Interviewer: The target is MraZ, the division/cell wall cluster transcriptional repressor from Sandarakinorhabdus: MSNTSYTGYFVNAVDVKSRLSIPAVFRDVITARTATRQVVLGPGHAGRRCLVAYDETHSAKLKSDFDARHGASISAEAHAERAFLFGSTQTLGIDDAGRVVLPAGLKRAGGIGSHVLFVGGYEYFELWDPWTFMAHPLLVDGQRFMVEGELEARGLPLERPPERQSP

The starting design is a 70-residue minibinder: SISREEIKEKVEKAGKEVDVLKDPYRWFIKVIAAVAEDLDDDDEDEKQEIYYLAFELANDFFEKVAKERQ

Where do they meet?

Designer: Every structure and outcome here is a computed prediction, with no binding measurement behind it. The binder's helix 2 lies against the target helix carrying A76, A80 and F84. Its helix 3 reaches the target's P43 to R49 stretch, S88, and the helical surface from G105 to A109. The site combines small and nonpolar residues with charged ones, including E77, E81, R49 and R108. Each variant is compared with the template, meaning the best design so far.

Interviewer: What does F62Y do in the binder's helix 3?

Designer: Predicted affinity rises, and this variant becomes the template. Either ring rests against target G47, and the added hydroxyl has no evident partner. Elsewhere, binder Q48 gains a hydrogen bond to the backbone of target G87, and binder Y52 reaches target P43, so the benefit may come from a shift in seating.

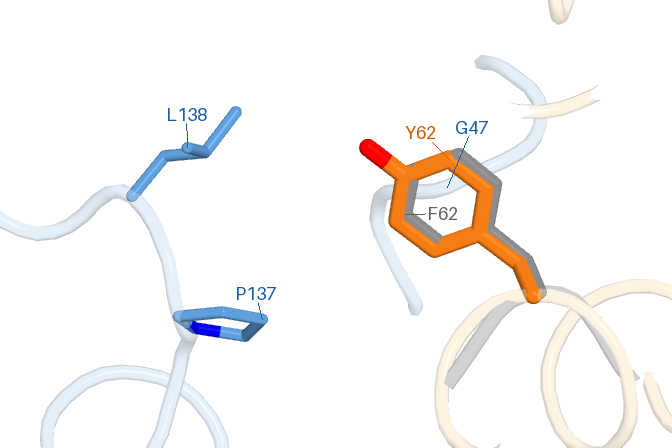
F62Y beside target G47, P137 and L138, with the old side chain gray, the new one orange and target residues blue. Only one of the repeated predictions is pictured each time, with dashes for its possible hydrogen bonds; the text counts only contacts that most of the models share.

Interviewer: How about I32R in helix 2 with Y51S in helix 3?

Designer: The modelled interaction gets weaker. Position 32 trades target A80 for F84, while position 51 exchanges its packing against target A83 for a hydrogen bond to S88. A charge beside nonpolar residues could be costly, as could a lost ring, but the two effects cannot be separated.

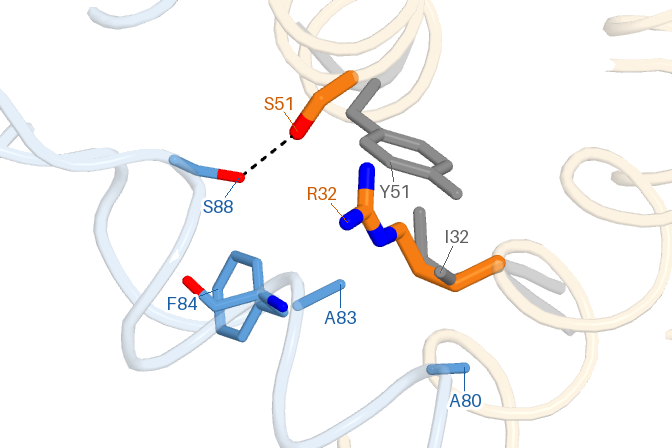
I32R and Y51S with target A80, A83, F84 and S88.

Interviewer: And K64R, late in helix 3?

Designer: It is predicted to be tolerated, with no real gain, so the template keeps lysine. Both side chains are positive, and neither makes lasting contact with the target.

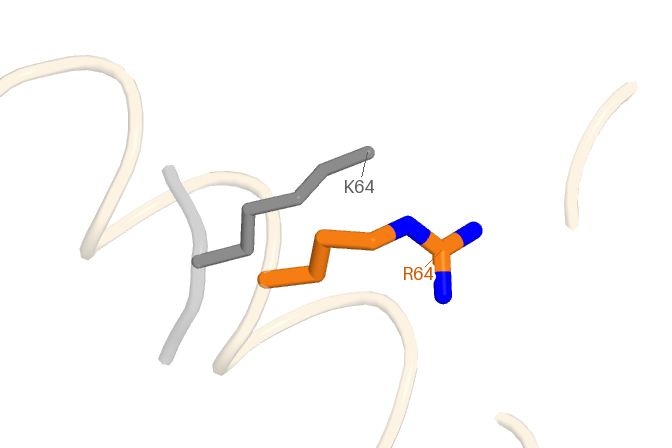
K64R, with no target residue near enough to draw.

Interviewer: What happens with F55L, in the middle of that helix?

Designer: Predicted affinity falls. Phenylalanine lies against target P43, G44, H45 and A109, whereas leucine keeps P43 and moves toward A46 and F84. Binder N59 also loses its hydrogen bond to the backbone of target R48. The broad, flat ring probably fits this loop better than a branched side chain.

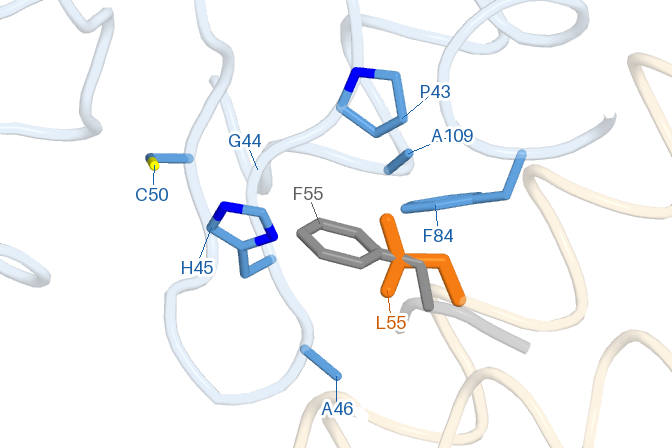
F55L among target P43 to A46, F84 and A109.

Interviewer: What about A36L in helix 2?

Designer: The modelled interaction gets stronger, and the change joins the template. Alanine has no consistent partner, but leucine reaches target A80, plausibly covering more nonpolar surface. Binder Y51 also gains contact with target F84, G87 and S88.

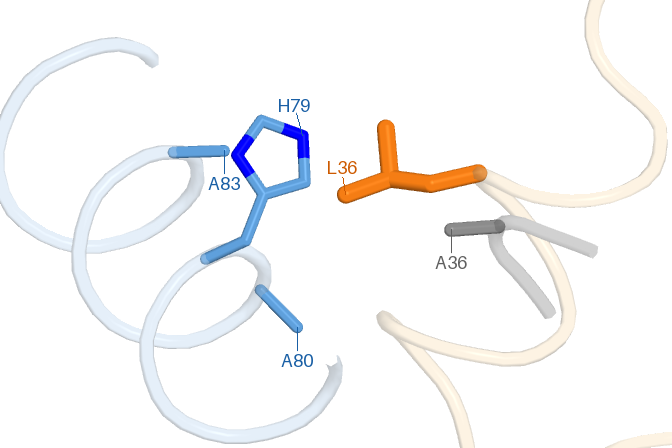
A36L beside target H79, A80 and A83.

Interviewer: Suppose F28I in helix 2 is paired with Y51M.

Designer: That pair is predicted to be damaging. Position 28 keeps target A46 but loses F84. Binder Y51 spans target A83, F84, G87 and S88, whereas methionine only grazes S88. Both changes remove an aromatic surface, and either could account for the decline.

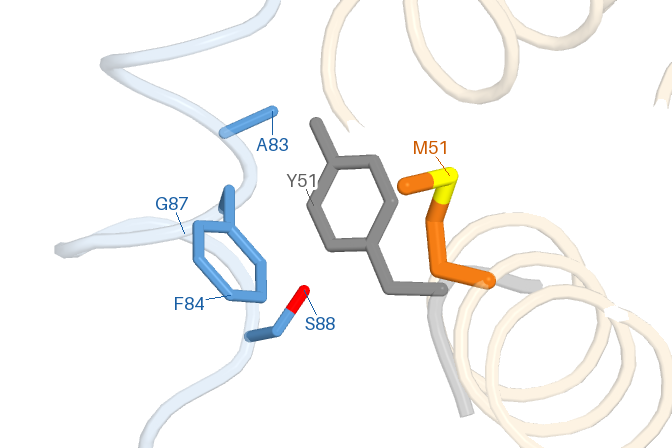
Y51M with target A83, F84, G87 and S88.

Interviewer: How do E49D and Y62A, both in helix 3, fare?

Designer: Predicted affinity falls sharply. Position 49 stays acidic and marginal, brushing target R108 instead of G105. Position 62 loses its ring against target G47, and the alanine meets A46 instead. Contacts shift along binder helix 2 too, suggesting a wider resettling, though neither change can be singled out.

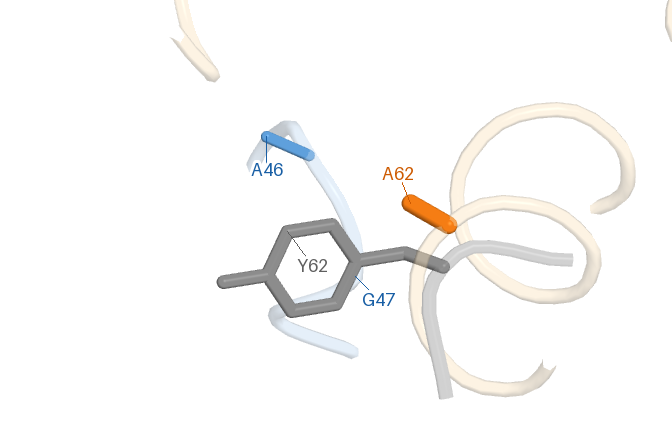
Y62A near target A46 and G47, with the old binder laid onto the new pose.

Interviewer: And Q48K with E56I, in the same helix?

Designer: Together they are predicted to be advantageous, and both enter the template. Binder Q48 hydrogen-bonds to the backbone of target G87 and T89; lysine keeps the T89 bond and leans against G87. Isoleucine at 56 retains contact with target R108 and adds A109, whose methyl group may suit a nonpolar neighbour. The credit belongs to the pair.

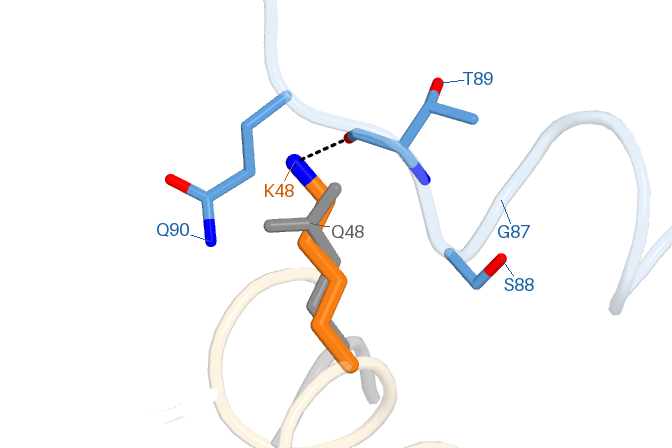
Q48K beside target G87, S88, T89 and Q90.

Interviewer: What does Y52D do, also in helix 3?

Designer: The modelled interaction gets much weaker. Tyrosine nestles among target P43, S88, G105, L106 and A109, with hydrogen bonds to Q90 and the S88 backbone. Aspartate holds none of these contacts. It is probably too short to fill the space, and its charge is a poor match for the nonpolar lining.

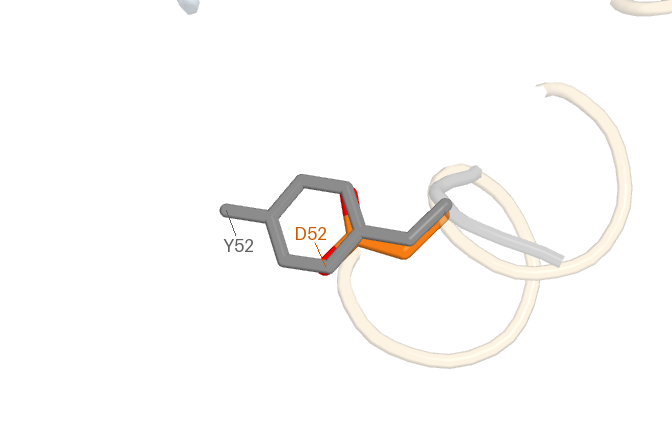
Y52D, with the old binder laid onto the new pose and no target residue near enough to draw.

Interviewer: What about Y25G, early in helix 2?

Designer: Predicted affinity is essentially unchanged, and the template stays. Tyrosine touches target H45 and E81 and hydrogen-bonds to E81, while glycine gives all that up. The contacts do not explain why this costs so little, a reminder that a residue can sit at an interface without carrying it.

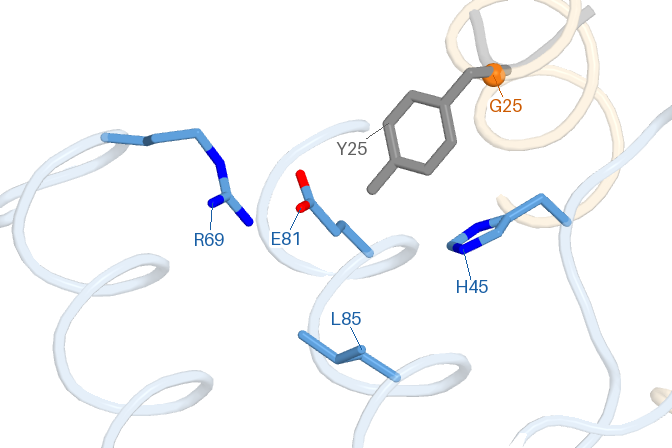
Y25G with target H45, R69, E81 and L85.

Interviewer: How does I32N with Y52A turn out?

Designer: It is predicted to be severely damaging. Isoleucine sits against target A80 and F84, which the polar asparagine only skims. Alanine at 52 retains just target G105 and loses the tyrosine's hydrogen bonds. That fits the picture from Y52D, although the change at 32 may contribute too.

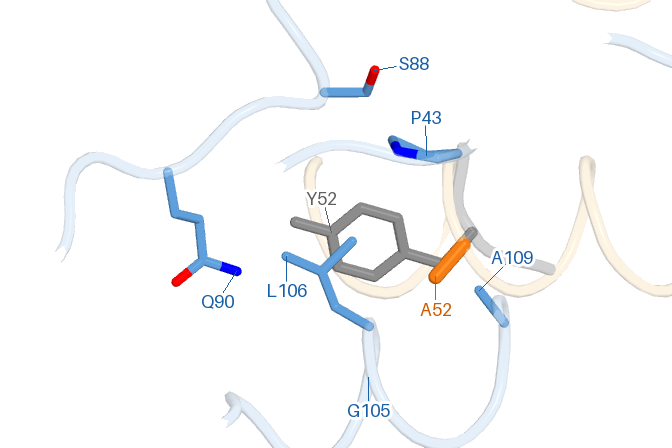
Y52A among target P43, S88, Q90, G105, L106 and A109.

Interviewer: And D60W in helix 3?

Designer: Predicted affinity falls steeply. Aspartate forms a salt bridge with target R49, and tryptophan replaces that negative charge with a bulky ring. The variant cannot be placed reliably on the target, so its contacts are unknown. Lost charge pairing and crowding are both possible causes.

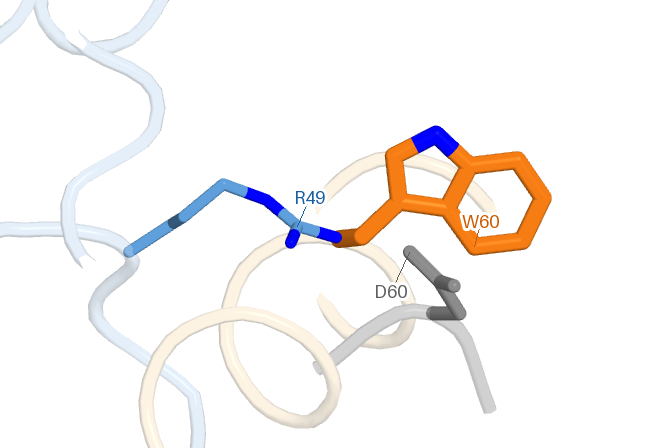
D60W near target R49, with the variant laid onto the earlier design's pose.

Interviewer: What comes of A33M in helix 2?

Designer: The modelled interaction holds about level, so alanine stays. Methionine turns faint contact with target A76 and A80 into fuller packing and adds E77, but binder K30 loses its salt bridge to target E77. The gain and loss may cancel.

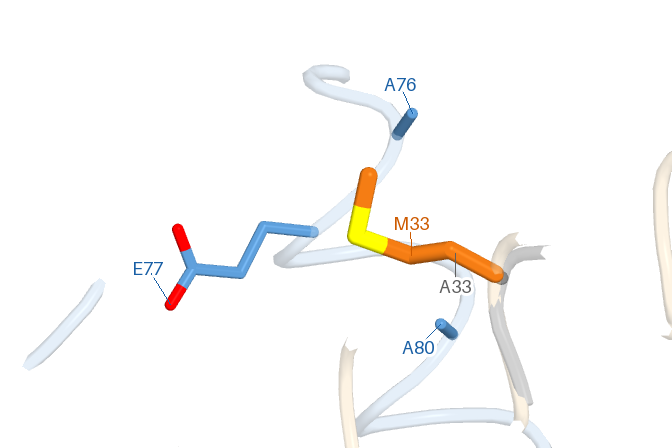
A33M beside target A76, E77 and A80.

Interviewer: How about F28V with I56F?

Designer: This variant's modelled interaction is far weaker. Valine at 28 still touches target A46 and F84, while position 56 keeps target A109 and swaps R108 for R49. Binder W27 loses target A46, and binder I29 and K30 lose target E77. Shrinking one side chain while enlarging another may disturb how the helices sit, but their shares are unknown.

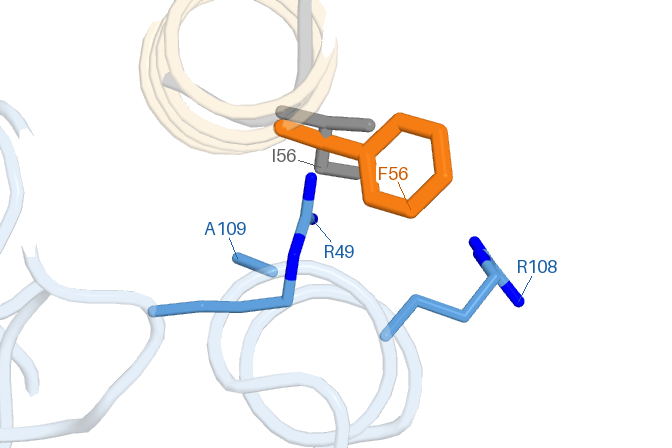
I56F with target R49, R108 and A109.

Interviewer: What does L36A do?

Designer: Predicted affinity falls, so leucine stays. Restoring alanine removes the contact with target A80, and binder Y51 loses target G87 and S88. This mirrors A36L and supports the idea that leucine helps both directly and by positioning binder Y51.

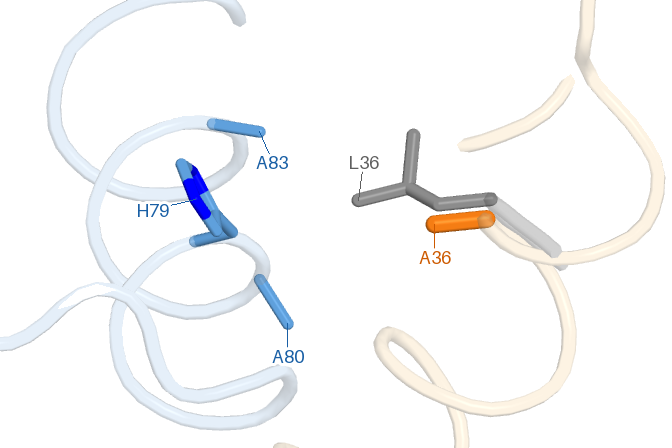
L36A beside target H79, A80 and A83.

Interviewer: And F28V with Y51V?

Designer: The combination is predicted to be damaging. Position 28 again keeps target A46 and F84, but valine at 51 holds only target F84, giving up A83, G87 and S88. Binder K48 also loses its bond to the backbone of target T89. Shorter reach at 51 is a plausible cause, though F28V may matter as well.

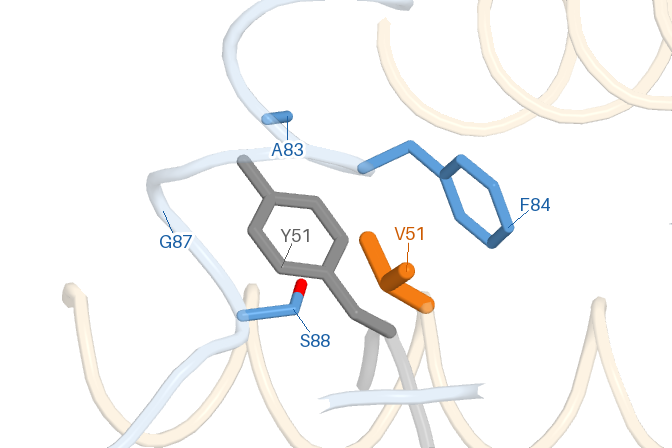
Y51V with target A83, F84, G87 and S88.

Interviewer: What happens with F55D and Y62G?

Designer: There is a large fall in predicted affinity. Aspartate at 55 keeps target P43 but loses G44, H45 and A109, and glycine at 62 leaves target G47 behind. Two rings vanish from along the same target loop, and glycine may also loosen the binder's helix. The cost cannot be divided between them.

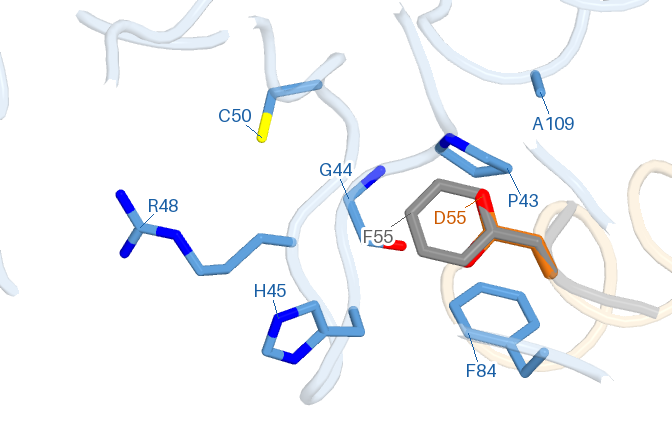
F55D among target P43, G44, H45, F84 and A109.

Interviewer: Which design is best overall?

Designer: The template carrying A36L, Q48K, E56I and F62Y. Its modelled interaction is far stronger than the starting design's, and its interface is predicted with confidence.

Its sequence is: SISREEIKEKVEKAGKEVDVLKDPYRWFIKVIAAVLEDLDDDDEDEKKEIYYLAFILANDFYEKVAKERQ

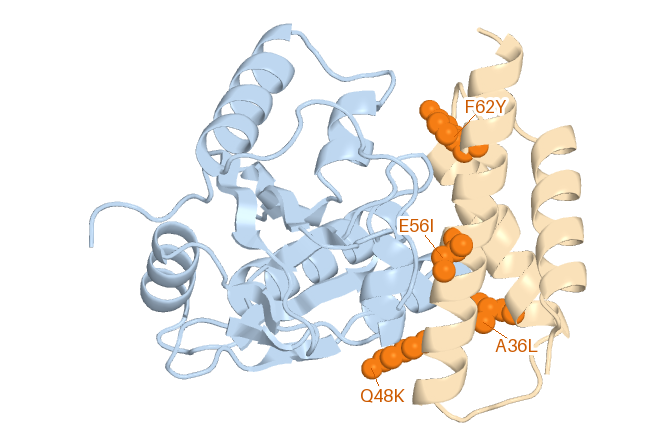
The final complex, with the target pale blue, the binder pale orange and the side chains changed by A36L, Q48K, E56I and F62Y as orange spheres.

Interviewer: So what does this target want from a binder?

Designer: The predictions favor an aromatic core on binder helix 3. The clearest cases are tyrosine at 52, filling the space between target P43, S88 and L106 while making hydrogen bonds, and phenylalanine at 55 against the target's P43 to H45 loop. They also favor aspartate at 60 opposite target R49, tyrosine over phenylalanine at 62, and lysine at 48 together with isoleucine at 56.

On helix 2, they favor a nonpolar side chain at 36 long enough to reach target A80, as leucine is. Keeping binder F28, I32 and Y51 looks sensible, although that evidence comes only from paired changes. Binder positions 25, 33 and 64 each tolerate the one replacement tried.

The predictions argue against small or acidic residues at 52, giving up the ring at 55, trimming 36 to alanine, and putting a bulky neutral side chain in place of the acid at 60.